# Side chains at the interface of a minibinder and an HxlR-type protein

Our target was an HTH hxlR-type domain-containing protein: MKVQSDNTRSIEVCSESNNTRTKETCKKAANAIKDTLYVLGGKWKLPILMTLAAGPQRFGELQKALESITPKVLSKELRELELNEFITRTVHPTTPVTVEYSLTTYSKSLEKVLLELRDWGMAHRRRLKESSKARRAAAGKAAEAASR

Our starting point was this 85-residue minibinder: SGEEDAEIAEELVEKEDFEEAKRFIARLGKEGKRAAFYRLIEVARENPELRSEIVKAIISALQTSGLSDEIIFDIMIQMFVSFAN

Structure prediction before any mutation:
Amino acid sequence: MKVQSDNTRSIEVCSESNNTRTKETCKKAANAIKDTLYVLGGKWKLPILMTLAAGPQRFGELQKALESITPKVLSKELRELELNEFITRTVHPTTPVTVEYSLTTYSKSLEKVLLELRDWGMAHRRRLKESSKARRAAAGKAAEAASR
Amino acid sequence: SGEEDAEIAEELVEKEDFEEAKRFIARLGKEGKRAAFYRLIEVARENPELRSEIVKAIISALQTSGLSDEIIFDIMIQMFVSFAN
């Protein structure tokens, strides 16, 4: 219990009690991590970004590619991605007016993050598979020994 | 076979039969789906004119594929790395 304290109102990542970092540095790091998880999180942000990776798309084209997404949710997700500068909305002066969404150059910065997440996840899953294989082998040997 | 499934999927998208490609992939087992998706990424890489439609077909088919999250994530990352340029 962080009775002491009373400074325990900080989130766990930014606790002063057990960390060599300053409180301000911990709070900045926690906020940055939260922003990252928000941007990459949810059911739709990555599929939207992947769809746009192949070229600009109109709202209806995105909705069709994502199939089960509602217009309200798609509009919300696109606005959030635009505010984070991962996509841009372009209004073309055609008749009728054409609106397209496309990836920004800044969205390339996600590549390194996604590759690191993939690499870590693959290594983690491989580690768990090897542990499971070892347990099955030990169980098989125990069963074989028991049947003698 | 997974290679045979991948060849059929490739032929369908090269003919621009994207709805049939999605239906074909939906009928495959997990191994066949994997083979088809990775093959379609290559076809999209090699065919810029078809790329947007192929990527949309992959995204659509992935949502109901039943593949593990690890495989789905890898497919999405490969598309991003290959095409977000």
């Amino acid at each position: 219990m962080k009775v002491q304290s009373d400074n325990t109102r900080s989130i766990e990542v930014c606790s002063e009690s057990n960390n060599t970092r300053t409180k301000e540095t911990c709070k900045k790091a926690a906020n940055a991590i939260k922003d990252t998880l928000y941007v990459l999180g949810g059911k739709w942000k990555l599929p939207i970004l992947m769809t746009l990776a192949a070229g600009p798309q109109r709202f209806g084209e995105l909705q069709k590619a994502l199939e089960s997404i509602t217009p309200k949710v798609l509009s919300k997700e696109l606005r959030e991605l635009e505010l984070n500068e991962f996509i841009t909305r372009t209004v073309h002066p055609t008749t009728p007016v054409t609106v397209e969404y496309s990836l920004t150059t800044y969205s390339k910065s996600l590549e390194k993050v996604l590759l690191e997440l993939r690499d870590w996840g693959m290594a983690h899953r491989r580690r768990l598979k090897e542990s499971s294989k070892a347990r099955r082998a030990a169980a098989g040997k125990a069963a074989e020994a028991a049947s003698r | 076979s997974g290679e045979e499934d991948a060849e059929i999927a490739e032929e369908l998208v090269e003919k621009e039969d994207f709805e049939e490609a999605k239906r074909f992939i939906a009928r495959l087992g997990k191994e066949g789906k994997r083979a088809a998706f990775y093959r379609l990424i290559e076809v999209a890489r090699e065919n810029p004119e078809l790329r947007s439609e192929i990527v949309k077909a992959i995204i659509s088919a992935l949502q109901t594929s039943g593949l593990s999250d690890e495989i789905i994530f890898d497919i999405m990352i490969q598309m991003f790395v290959s095409f977000a340029n």

Every structure and binding outcome here was predicted by computation, and none was measured.

The site was mostly helical, with a hydrophobic surface formed by target L46, P47, M50, L110, L114 and L117. Binder helix 5 lay along it, reaching target R118 and R125 at one end and A53 at the other. Binder helix 4 ran beside target A54, Q57 and E67. Each trial altered the best design so far, which I will call the template.

## The two ends of helix 5

In trial 1, under F83→I/A84→M, the predicted interface became far weaker. Binder F83 had rested against target A53, while A84, just past the helix, had grazed target A53, L103 and K108. The variant could not be placed reliably on the target, so we could neither read its contacts nor divide the blame.

Trial 2 altered the binder by N47→R/E70→D, and its modelled grip stayed about as it was. Binder loop position 47 had no lasting contact with either side chain. At binder position 70, aspartate kept the salt bridge to target R125, although the shorter side chain gave up glutamate's packing there. The template was unchanged.

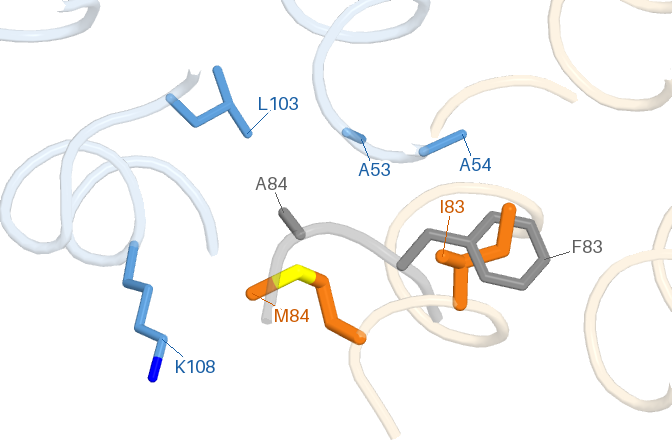
F83→I/A84→M in trial 1, laid onto the earlier design's pose near target A53, A54, L103 and K108, with old side chains gray, new ones orange and target residues blue. The close-ups each come from a single predicted structure, whose polar contacts are dashed; the discussion ignores those that don't recur across predictions.



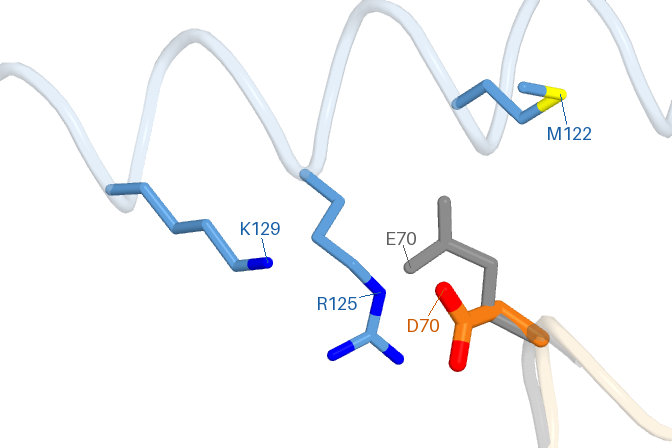
E70→D in trial 2, beside target M122, R125 and K129.

## The hydrophobic face of helix 5

In trial 3, the prediction was that I77→V would make binding stronger. Valine lay against target L114 and R118, just as isoleucine had, and elsewhere binder K22 gained a salt bridge to target E67. Having one carbon fewer may have let the helix settle more comfortably. This variant became the template.

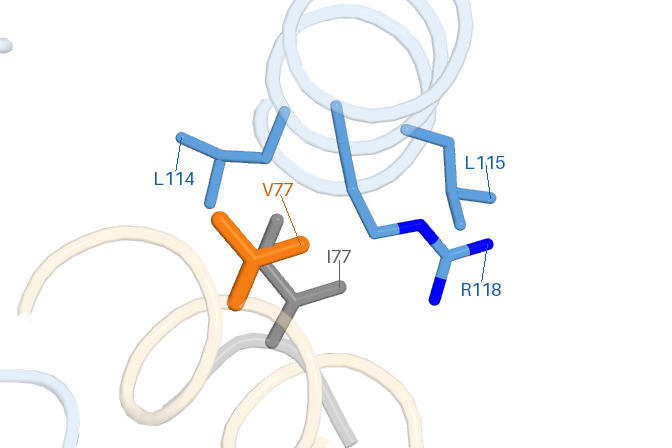
I77→V beside target L114, L115 and R118.

Benchmarked against that template, the K22→Y/F73→R variant of trial 4 ranked far lower for predicted binding, and no dependable bound arrangement emerged. Binder K22 had paired with target E67, and binder F73 had covered target L46, L114 and L117. Putting a charge among three leucines was a plausible cause, but tyrosine also removed the charge needed for the salt bridge.

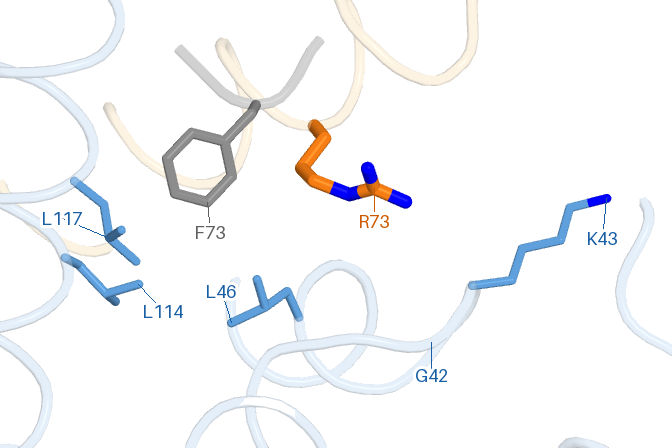
F73→R among target G42, K43, L46, L114 and L117.

Under F80→Y/F83→S, in trial 5, the computed interface weakened greatly, leaving the binder's position uncertain. Binder F80 had sat among target M50, L110, E111 and L114, where an added hydroxyl might be costly to bury. Serine, meanwhile, removed the ring that had met target A53. Either could have done the damage.

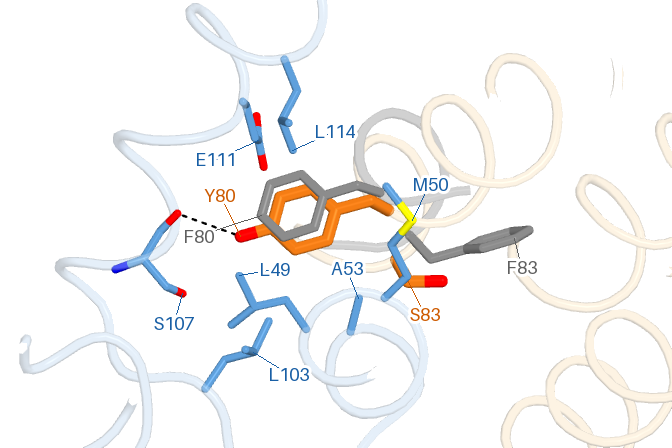
F80→Y/F83→S near target M50, A53, S107, E111 and L114.

## The polar rim and its neighbors

Trial 6 introduced A61→Q/E70→D, and the predicted grip tightened. On binder helix 4, Q61 brushed target E67, where alanine had made no regular contact. Binder D70 kept both packing and a salt bridge with target R125, while binder K22 and S60 lost their bonds to target E67. These contacts did not readily explain the gain. Both changes were carried forward.

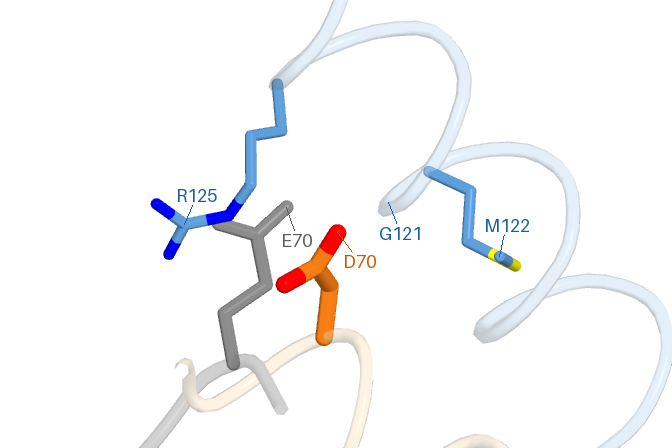
E70→D beside target G121, M122 and R125.

In trial 7, S68→N/V77→I/A84→L was expected to make binding much weaker. Binder S68 had only skimmed target R125, and A84 had also made light contact, but V77 had nestled against target L114, L115 and R118. The variant gave no trustworthy complex. Restoring isoleucine reversed an earlier gain, although its share of this loss was unknown.

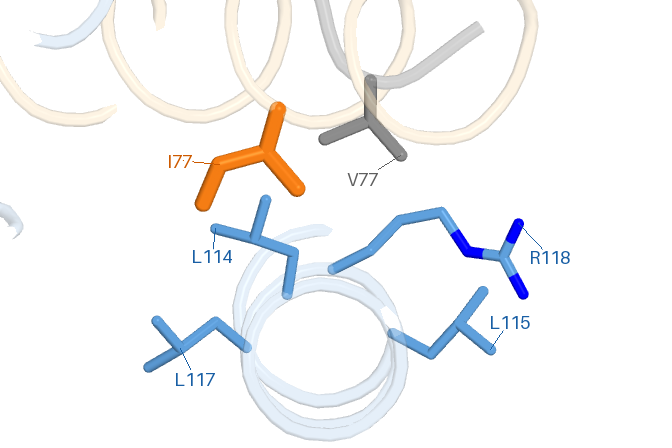
V77→I beside target L114, L115, L117 and R118.

Set against the template, the Q63→M variant of trial 8 ranked about equally for predicted binding. The binder's loop glutamine had lightly touched target K43 and W44, whereas methionine leaned on target P47. That nonpolar pairing made chemical sense, yet it brought no clear benefit, and Q63 stayed.

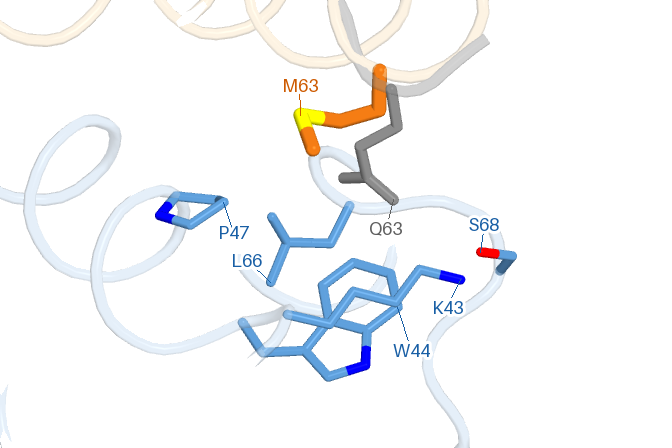
Q63→M near target K43, W44, P47 and L66.

## Around target M50 and A54

Under Q61→K/M76→F/M79→V, in trial 9, the modelled interface became stronger. Binder K61 turned a glancing contact with target E67 into a salt bridge. F76 covered target L46, P47 and M50 as methionine had, and V79 pressed on target M50, which M79 had scarcely reached. Elsewhere, binder Q63 gained packing with target P47, and binder F80 lost it with target M50. Charge pairing and hydrophobic fit could both have helped, and all three changes entered the template together.

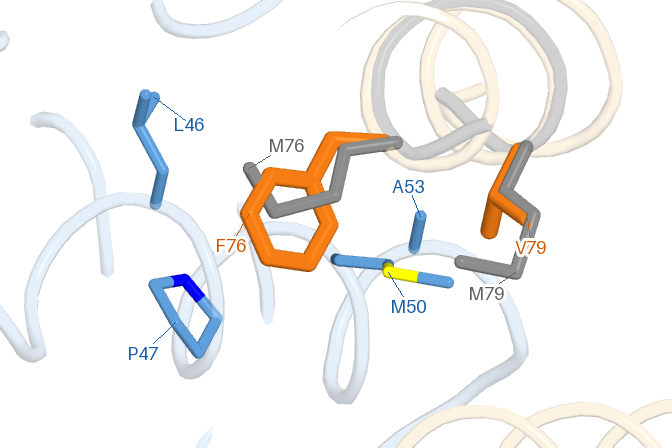
M76→F/M79→V beside target L46, P47, M50 and A53.

Trial 10 altered the binder by S52→Q/V77→A, and its computed grip loosened. Binder S52 had hydrogen-bonded to target Q57; glutamine instead lay on target A54 and G55 and bonded to the backbone of target P56. Binder A77 hardly reached target L114 and R118, although F80 regained target M50. Alanine was perhaps too small where isoleucine had been too large, but the accompanying change left that open.

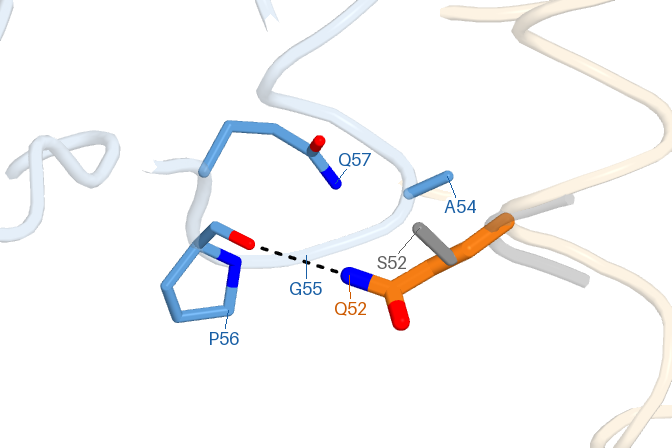
S52→Q beside target A54, G55, P56 and Q57.

On the prediction for trial 11, V79→A/F83→Y would make binding far weaker. Binder A79 still met target M50, and Y83 lay against both A53 and A54 of the target. Binder R51 picked up target A54, while Q63 lost target P47. So large a loss was not evident from these contacts.

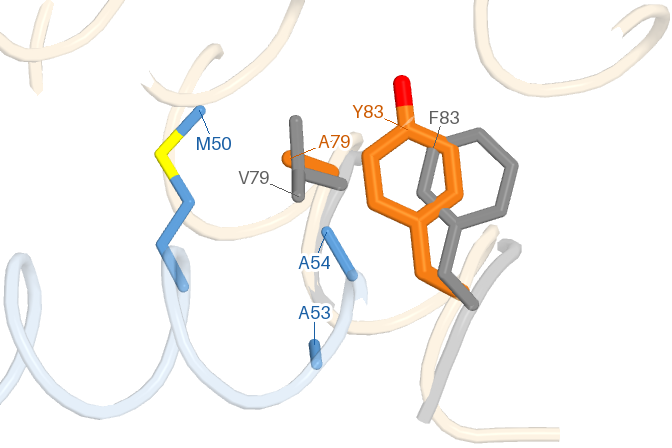
V79→A/F83→Y beside target M50, A53 and A54.

Compared with the template, the F83→I variant of trial 12 ranked far lower for modelled binding. Isoleucine sat on target A54 rather than A53, and binder A84 took up the contact with A53. Here the change stood alone, so we could assign the loss to position 83. A branched hydrophobic side chain apparently could not reproduce the flat ring's fit.

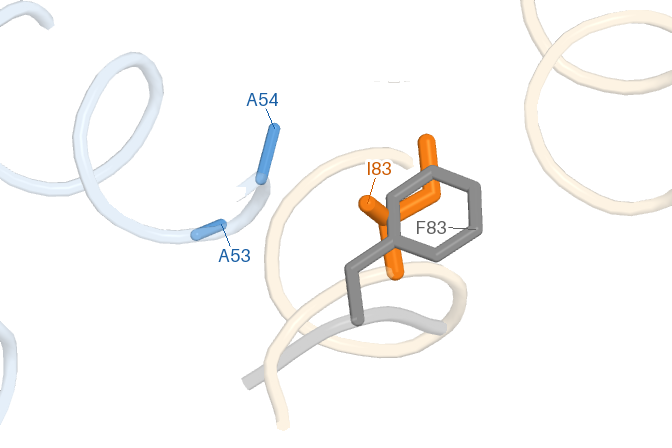
F83→I beside target A53 and A54.

## Along helix 5 and the loop beyond it

Under D70→P/F73→V, in trial 13, the predicted interface became much weaker. Binder P70 still touched target R125 but had no charge for a salt bridge. Binder F73 had spanned target L46, L114, L117 and R118, whereas valine held no consistent contact. Both losses probably mattered, though they were not separated.

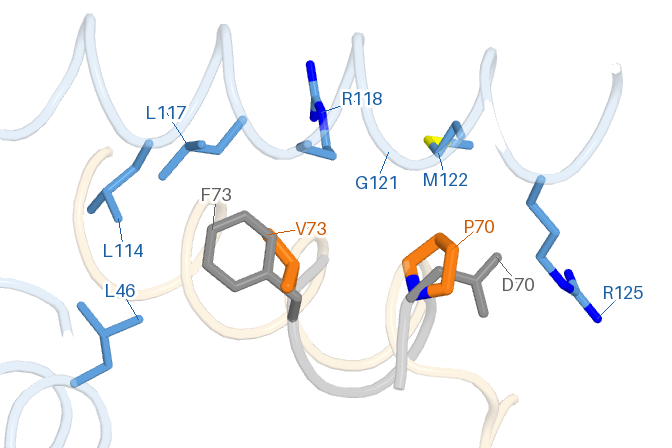
D70→P/F73→V near target L46, L114, L117, R118 and R125.

Trial 14 brought in F83→W/A84→L, and the modelled grip loosened sharply, with no convincing placement of the binder. Both side chains had grown, where F83 had met target A53 and A84 had just reached target A53, L103 and K108. Crowding was one possible explanation.

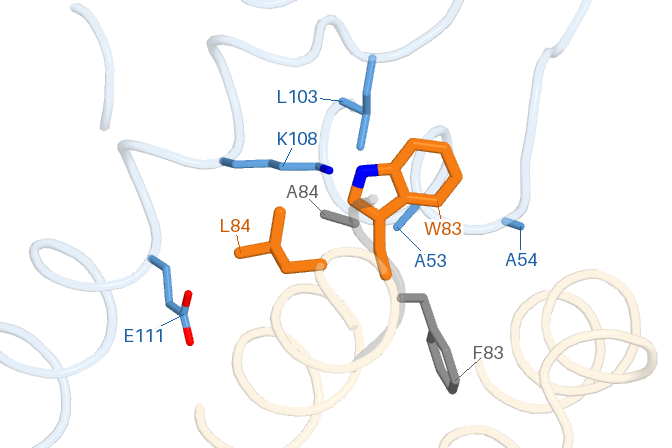
F83→W/A84→L near target A53, A54, L103, K108 and E111.

In trial 15, F80→V was predicted to make binding far weaker. In this template, the binder's ring had fitted against target S107, L110 and L114. With valine, the complex could no longer be modelled with confidence. Since nothing else had changed, I would infer that this hollow needed the reach and bulk of the ring.

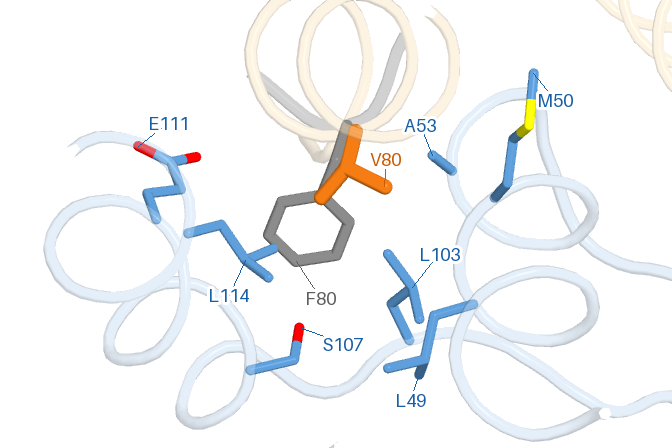
F80→V near target M50, L103, S107, E111 and L114.

Benchmarked against the template, the K56→F/A84→I variant of trial 16 ranked far lower for computed binding. On binder helix 4, F56 kept lysine's packing with target T51, Q57 and A65 but lost the hydrogen bond to Q57. Binder I84 settled on target L103 and K108. Elsewhere, binder S52 gained a hydrogen bond to the backbone of target A54, and F76 lost target L46. Lysine's polar tip may have mattered, but neither change was tested alone.

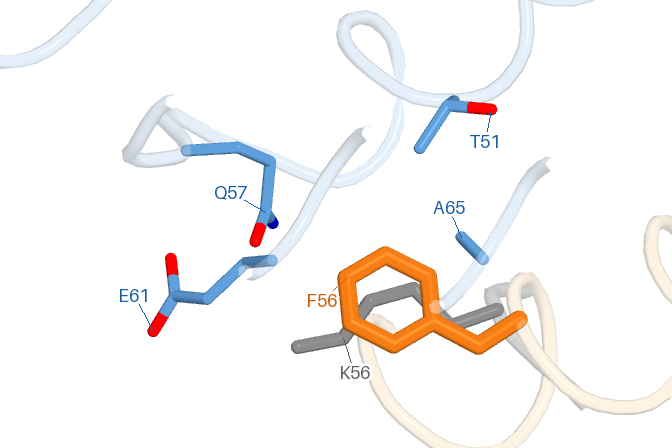
K56→F beside target T51, Q57, E61 and A65.

Under A84→F, in trial 17, the predicted interface became neither clearly stronger nor weaker. Where alanine had made only faint contact, the ring lay against target A53, L103, S107 and K108, and its backbone hydrogen-bonded to K108. Binder F83, however, lost target A53, perhaps offsetting the gain. Bulk at position 84 could evidently be tolerated, but the template kept alanine.

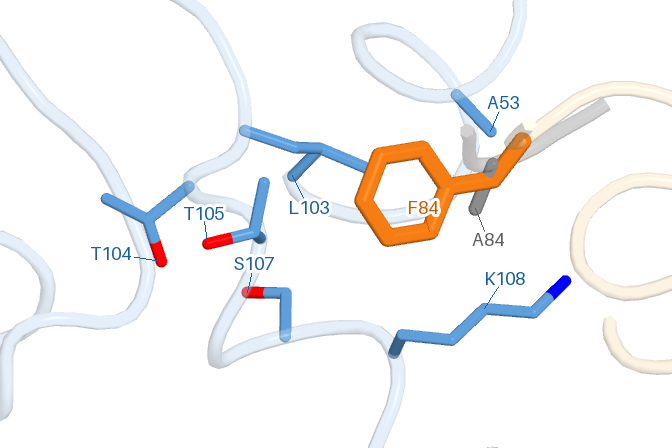
A84→F among target A53, L103, S107 and K108.

Trial 18 altered the binder by F76→M/V79→I, and its predicted grip tightened. M76 covered target L46, P47 and M50 as the ring had, and I79 stayed on target M50. Binder F80 regained that methionine, while binder I59 lost it and Q63 lost its packing on target P47. A flexible side chain beside a slightly larger branched one may have fitted this patch better. Both changes were kept.

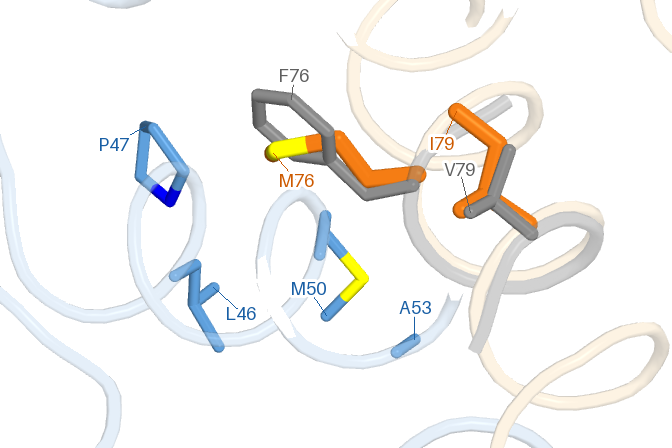
F76→M/V79→I beside target L46, P47, M50 and A53.

## The whole interface

The best design came from trial 18. It differed from the start by A61→K/E70→D/I77→V/M79→I, ranked far higher for predicted binding, and had a confidently modelled interface.

Its sequence was: SGEEDAEIAEELVEKEDFEEAKRFIARLGKEGKRAAFYRLIEVARENPELRSEIVKAIISKLQTSGLSDDIIFDIMVQIFVSFAN

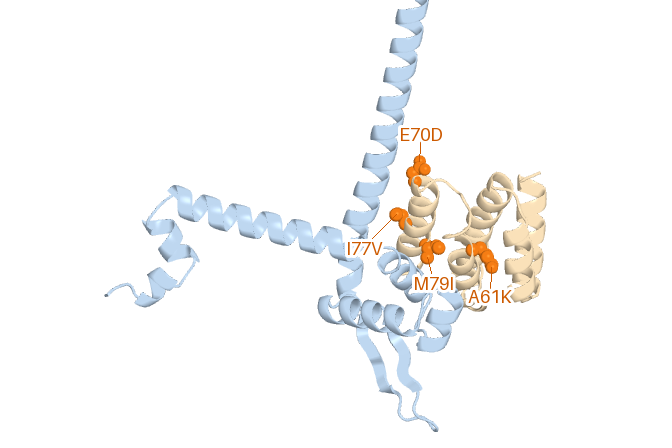
The final complex, with the target pale blue, the binder pale orange and side chains that differ from the start as orange spheres.

So what did this target want from a binder? The predictions favored phenylalanines at binder positions 73, 80 and 83, stretching from the target's leucines to its A53. Single changes supported F80 and F83, while the case for F73 rested on paired changes. Between the rings, they favored moderately sized nonpolar side chains: valine at 77 against target L114 and R118, and methionine at 76 with isoleucine at 79 around target M50.

At the rim, the favored design matched charges, setting binder D70 and D74 against target R125 and R118, binder K61 against target E67, and binder E19 against target K64. Binder S52 and K56 supplied hydrogen bonds to target Q57. None of these polar contributions was isolated.

The predictions argued against shrinking the three rings, and against combinations that made them polar or enlarged F83. Nor did they reward extra packing at binder positions 63 and 84. They favored keeping the phenylalanines and making small adjustments of size and charge around them.